Designing a minibinder for the bacterial ATP synthase epsilon chain

The target was the bacterial ATP synthase epsilon chain: MKKTFSVRVIHQSQGVMMRLNDARLVECRVAGGEVGIMAMHVPWMSVLEPGPLRVHTGRRVHELLVRGGLIRMLADGKLSCMVQDIFDADHIDVEDVRRHVLALEARQPFPVDEFEDLERDLSWHRQCLGAVERHLGALVQGVDDEEEEE

The starting design was an 86-residue minibinder: SSSYYDFVGGDREELVEIAIKNESLRIELVARVLKEYQKNGKLTKKDKEFLEDVMDKMFAADDDEEGKLTEEQLKKLIELLKKLNQ

Here is the predicted structure of the unmutated complex.
Amino acid sequence: MKKTFSVRVIHQSQGVMMRLNDARLVECRVAGGEVGIMAMHVPWMSVLEPGPLRVHTGRRVHELLVRGGLIRMLADGKLSCMVQDIFDADHIDVEDVRRHVLALEARQPFPVDEFEDLERDLSWHRQCLGAVERHLGALVQGVDDEEEEE
Amino acid sequence: SSSYYDFVGGDREELVEIAIKNESLRIELVARVLKEYQKNGKLTKKDKEFLEDVMDKMFAADDDEEGKLTEEQLKKLIELLKKLNQ
């Protein structure tokens, strides 16, 4: 029985942003809720909803925050995601995200004809800030008792 | 910073000309078709096979012209979305 599978995450304009060949579990948000995908998952396609995408390998969990995408599992066990926006927790520019949230908040109440787009954008950037907060919380708890092998 | 596009009410030919050059719009269009399919669950076998072909093409590894959707595929996606949104 196959235990691992390959995963790639493709940004619409920047190309492949993540490629792992030893994934054991992928957790993400899709239309209809959260799913966990493993090597023997049937062929399938869906819409990625805004939120975390976590790729578990035998050594660690790789976490991205994604928005606006498509996800697909092929018969040969390759999982591919194509997304409009992606943030890596290790590379989030917190000050830029915070400035964007403040700029959007200053424009409220949003015009009726732009309301849904601007509310989605605000919600997305607030989620990015929340991801940073969760990342910092894990570091404070000292879950890394010793140096982890990469 | 995404934009909302009226794929159902808008002019099909203008939307196709924009989407052929804009991958973010192609992603959004396919996503909306999939969402409507999941709500209705009533795609024919032919339409489901069409969507699988579209997905194959969008996820092609290379960046050449063969990895992009054709005008005909985009027109069919828009028509499919209109049908599903009835």

All structures and binding effects described here were computed, and confirming them would take experiments.

The first trial changed the binder's K to E at position 35 and F to P at position 59. K35 had rested on target V47 and formed a salt bridge with E49, while F59 had nestled among target L70, R72, S80, C81 and M82. The result was a large predicted loss. No reliable bound structure emerged, but proline probably disturbed the third helix, and glutamate may have repelled E49.

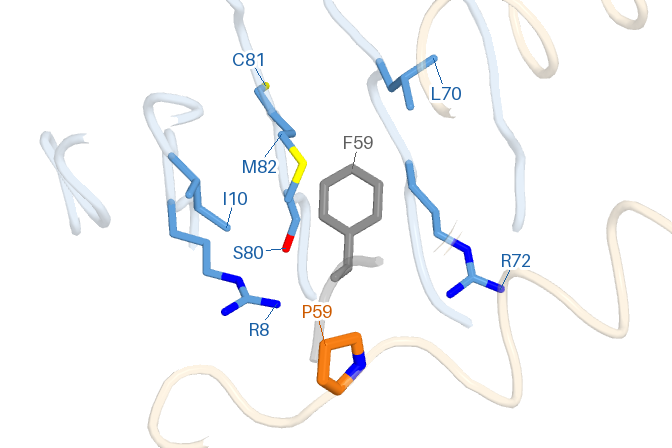
F to P at binder position 59 is overlaid on the earlier pose near target L70, R72 and M82, with the old side chain gray, the new one orange and target residues blue. Only one of the repeated predictions is pictured each time, with dashes for its possible hydrogen bonds; the text counts only contacts that most of the models share.

Trial two substituted K to R at position 35, in the second helix, and Q to H at position 38, in the following loop. The lysine had contacted target V47 and E49, and the glutamine had hydrogen-bonded to S46. Together they gave a predicted gain, and this design became the current lead. R35 kept both partners, H38 lay against target A31, and binder Y4, L51 and E52 picked up contacts. Better overall seating may have helped, though neither substitution was tested alone.

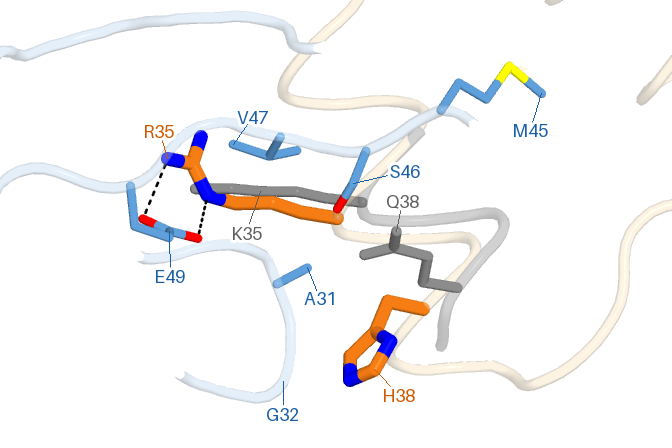
K to R at position 35 and Q to H at position 38 appear with target A31, S46, V47 and E49.

Trial three combined R to K at position 35, beside target V47 and E49, with M to E at position 58, which had leaned on target L70. A large predicted loss followed, with no convincing bound arrangement. Since lysine had served in the starting design, the likelier cause was a charge placed against hydrophobic L70.

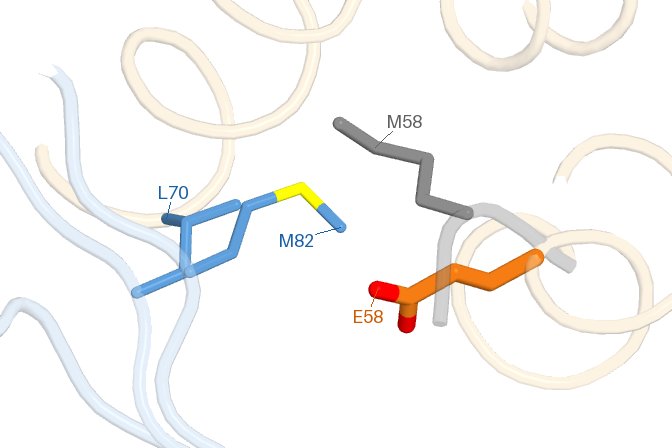
M to E at position 58 is overlaid on the earlier pose beside target L70 and M82.

In trial four, the substitutions were Y to M at position 4, R to E at position 35 and M to Q at position 55. On the target, the tyrosine had touched D117, the arginine V47 and E49, and the methionine M45 and L70. The predicted loss was large, and the binder could not be placed reliably. Repulsion from E49 and a polar amide on a hydrophobic patch were both plausible causes.

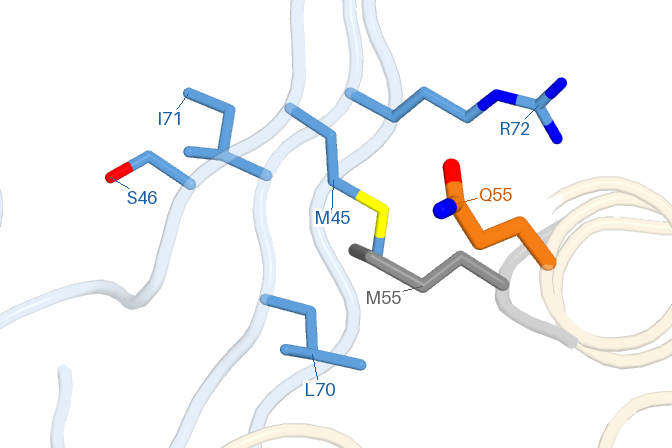
M to Q at position 55 is shown with target M45, L70 and R72.

Trial five changed H to K at position 38, E to F at position 52 and M to F at position 55. The histidine had touched target A31, the glutamate M45 and R72, and the methionine M45 and L70. This brought a predicted loss. F52 reached target W44 and F55 reached R72, but binder I27 left target G69. The rings may have been too bulky to fit without shifting their neighbors.

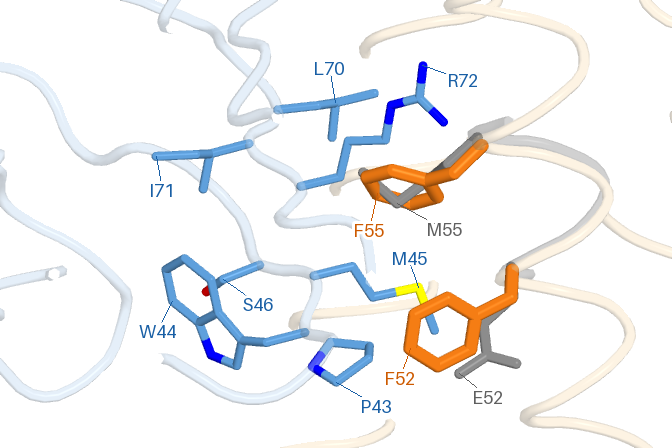
M to F at position 55 and E to F at position 52 appear with target W44, M45, L70 and R72.

Trial six introduced S to A at position 2, L to M at position 51 and D to N at position 56. The serine had grazed target D117, the leucine had rested on M45, and the aspartate had paired with R72. Predicted binding was about unchanged, so the current lead stayed. M51 still met target M45, and N56 hydrogen-bonded to R72. That bond, and a new salt bridge from binder D62 to target R8, may have offset the lost charge pair.

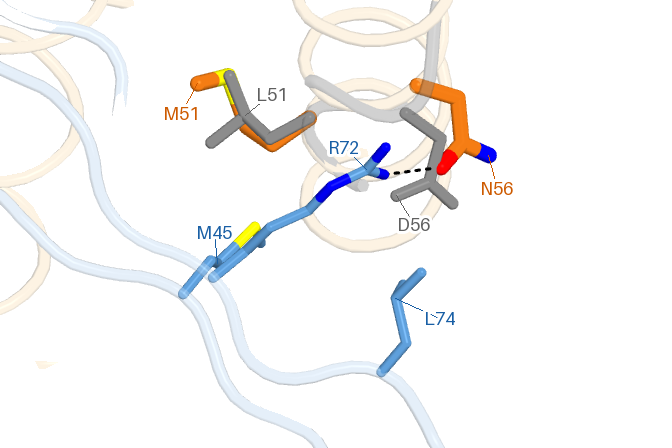
D to N at position 56 and L to M at position 51 are drawn with target M45, R72 and L74.

For trial seven, the binder received Y to H at position 4, E to T at position 28 and H to I at position 38. The old residues had respectively touched target D117, brushed Q84 and rested on A31. There was no clear predicted gain or loss, and none was kept. H4 had no lasting contact, but T28 hydrogen-bonded to target Q84 and I38 touched target A31 and S46, perhaps an even trade.

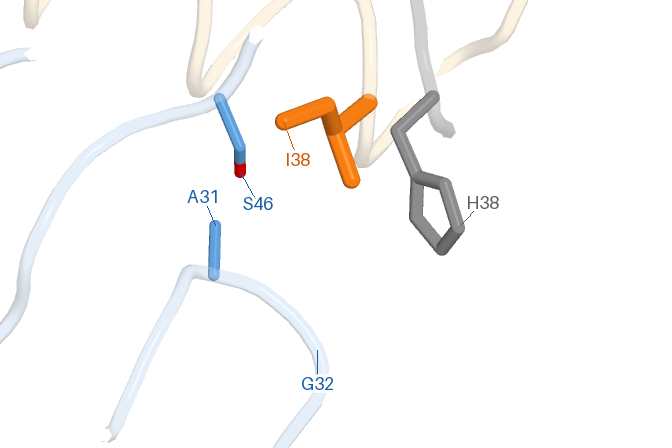
H to I at position 38 is shown beside target A31, G32 and S46.

Trial eight paired R to N at position 35 with F to E at position 59. The arginine had bridged to target E49, and the ring had occupied the patch around target L70 and M82. The outcome was a predicted loss. N35 kept only target V47, while E59 formed salt bridges with target R8 and R72 and a hydrogen bond with S80. These polar contacts apparently could not make up for the missing ring and E49 bridge.

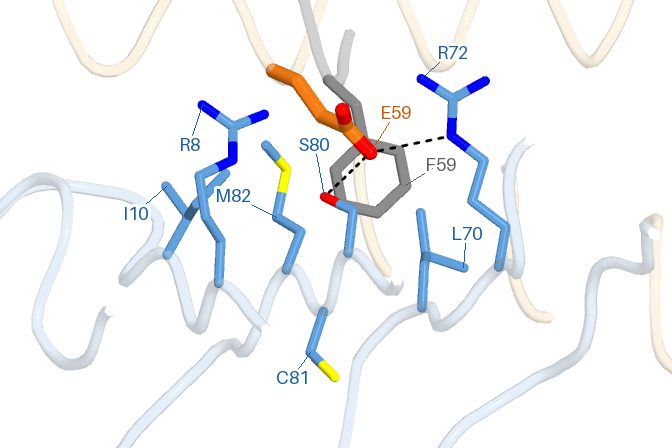
F to E at position 59 appears among target R8, I10, R72, S80 and M82.

Trial nine made the substitutions L to F at position 34, E to Y at position 52 and F to S at position 59. The leucine had covered target M45, S46 and V47, the glutamate M45 and R72, and the phenylalanine the patch around L70 and M82. They produced a large predicted loss. Without a dependable complex to inspect, crowding near M45 and an emptied patch under position 59 remained only plausible explanations.

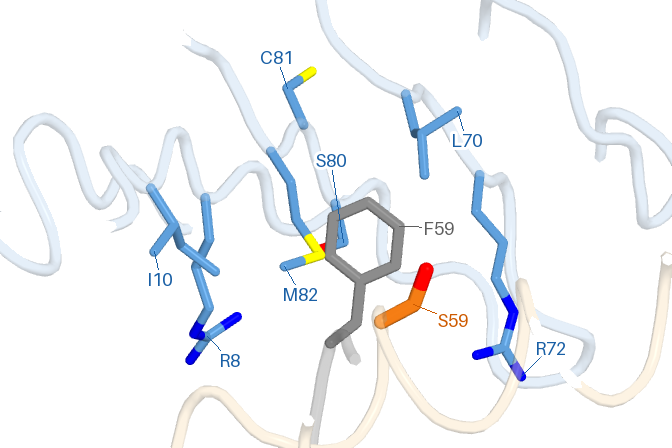
F to S at position 59 is drawn with target L70, R72, S80 and M82.

Trial ten changed L to Q at position 34 and M to G at position 55. Both old residues had pressed on target M45, with the leucine also reaching S46 and V47 and the methionine L70. This was a large predicted loss. Q34 retained only target V47, and G55 hardly reached the surface. Lost hydrophobic packing was the likely reason, and glycine may also have loosened the helix.

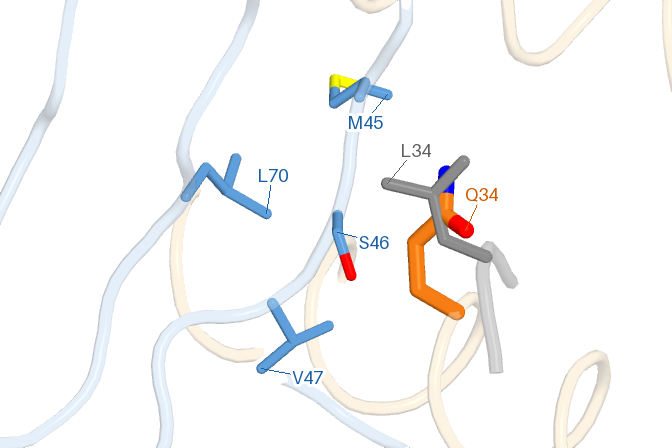
L to Q at position 34 is shown with target M45, S46, V47 and L70.

In trial eleven, E to A at position 28 accompanied F to Y at position 59. The glutamate had only brushed target Q84, whereas the phenylalanine had sat among L70, R72 and M82, its backbone bonded to R8. A large predicted loss resulted. Y59 hydrogen-bonded to the target backbone at L70 and S80, but gave up the L70 packing and the R8 bond. Accommodating the hydroxyl may have displaced the ring, although the alanine could have contributed.

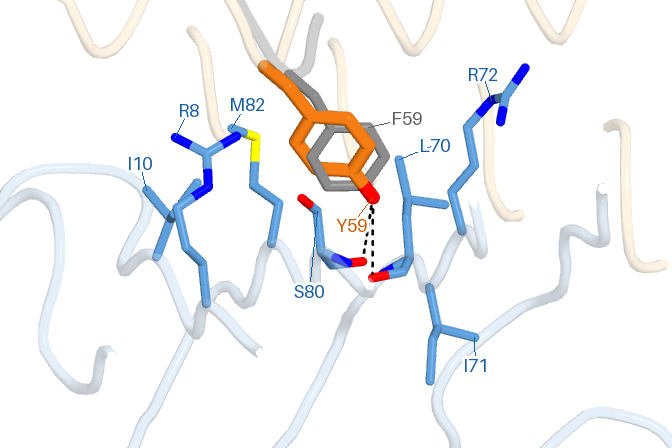
F to Y at position 59 appears with target R8, L70, R72, S80 and M82.

Trial twelve brought S to Y at position 2, L to E at position 51 and E to Q at position 52. The serine had grazed target D117, the leucine had touched M45, and the glutamate M45 and R72. The design showed a predicted loss. Y2 found no stable partner, E51 scarcely met target M45, and Q52 kept M45 alone. A charge beside that hydrophobic methionine was one possible cause.

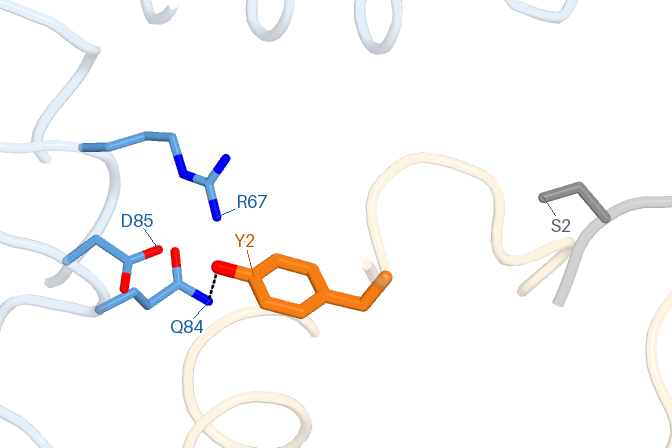
S to Y at position 2 is shown with target R67, Q84 and D85, the old binder overlaid on the new pose.

Trial thirteen changed H to Q at position 38, M to F at position 55 and M to L at position 58. The histidine had touched target A31, and both methionines L70, with the first also on M45. A predicted loss followed. F55 added target R72, but Q38 and L58 made only glancing contacts, and binder S24 lost a hydrogen bond to target Q84 while gaining one to Q12. Flexible methionines perhaps followed this surface better.

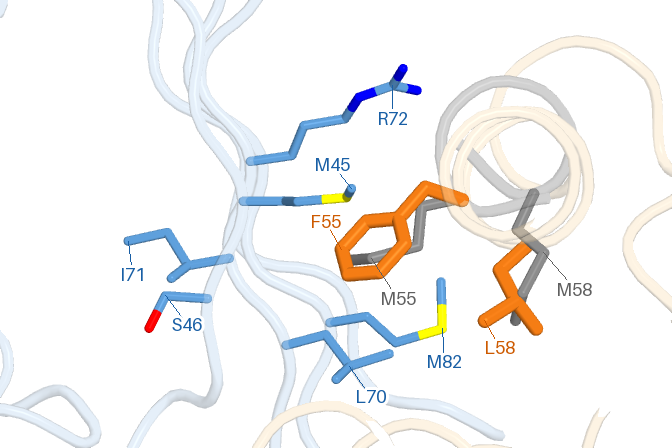
M to F at position 55 and M to L at position 58 appear with target M45, L70, R72 and M82.

Trial fourteen joined R to Y at position 12, which had no lasting target contact, with E to K at position 23, which had rested on target Q12. Predicted binding held roughly level, leaving the current lead in place. K23 added target M82, but binder Y4 left target D117 and binder A31 left target V47, so the effects may have canceled.

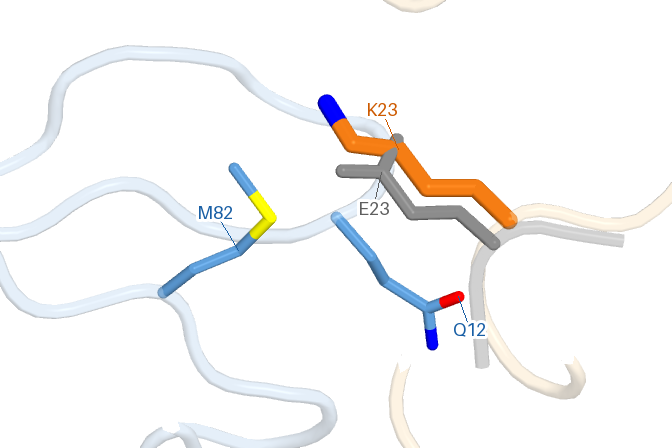
E to K at position 23 is drawn beside target Q12 and M82.

Trial fifteen substituted K to E at position 21, E to M at position 23 and E to Q at position 52. K21 had lacked a steady partner, E23 had touched target Q12, and E52 had touched target M45 and R72. The combination yielded a predicted gain and became the current lead. M23 spanned target Q12 and M82, Q52 kept target M45, and E21 stayed unengaged. Binder I27 also reached target V83, and binder E28 paired with target R120. A hydrophobic partner for M82 plausibly helped, but no substitution could be credited alone.

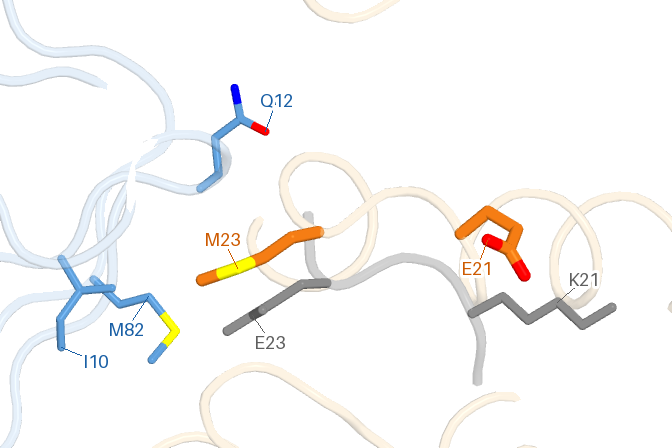
E to M at position 23 and K to E at position 21 are shown with target I10, Q12 and M82.

Trial sixteen changed E to D at position 28 and D to G at position 62. E28 had bonded to target Q84 and R120 while lying near the like-charged D117, and D62 had made no steady contact. This gave a predicted loss. D28 merely grazed Q84 and no longer paired with R120, suggesting that aspartate was too short, though glycine might also have altered its loop.

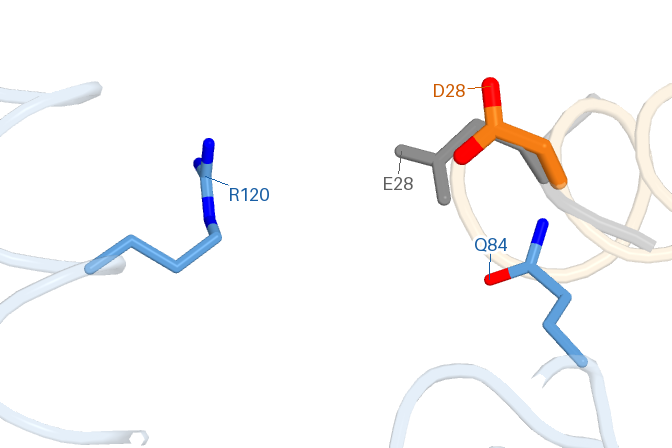
E to D at position 28 appears with target Q84 and R120.

Trial seventeen introduced L to M at position 43 and D to S at position 63, both in loops, and L to I at position 80, in the fourth helix. Only the aspartate had brushed the target, at R8. The result was a predicted loss. None of the new residues held a target contact, so no direct explanation emerged. Binder I27 lost target V83 and binder L34 lost target M45 while other contacts formed, suggesting an indirect shift.

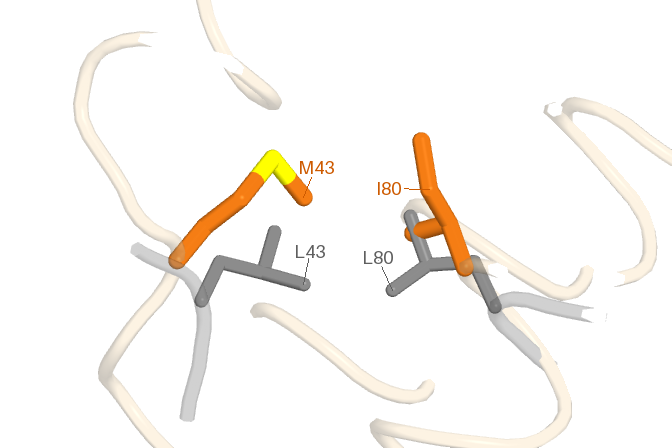
L to M at position 43 and L to I at position 80 are shown, with no target residue near enough to draw.

The best design overall came from trial fifteen: SSSYYDFVGGDREELVEIAIENMSLRIELVARVLREYHKNGKLTKKDKEFLQDVMDKMFAADDDEEGKLTEEQLKKLIELLKKLNQ

It carried E21, M23, R35, H38 and Q52, and showed a large predicted gain over the start, with a confidently modeled interface.

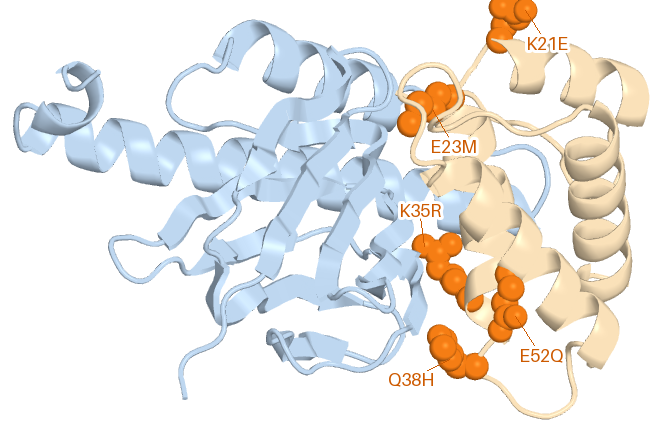
The whole final complex shows the target in pale blue and the binder in pale orange, with side chains that differ from the start as orange spheres.

What the predictions favored was a hydrophobic face, built from the binder's second and third helices, covering target M45, V47, L70 and M82. Binder I27, V30 and A31 belonged to that face but were never varied. Leucine at 34, flexible methionines at 55 and 58, and phenylalanine at 59 looked most worth preserving. Every trial that replaced one gave a predicted loss, although each also changed something else. Methionine at 23 extended the face over target M82.

Around it, the predictions favored a positive side chain at binder position 35 for target E49, a glutamate at 28 long enough to reach target Q84 and R120, and aspartate or asparagine at 56 for target R72. Binder S24 supplied hydrogen bonds to Q84, while position 38 appeared more tolerant. The predictions argued against a negative charge at 35, against polar or helix-breaking residues within the hydrophobic face, and against added rings at 34, 52 or 55. Even tyrosine at 59 looked risky, since extra hydrogen bonds seemed a poor exchange for a close hydrophobic fit.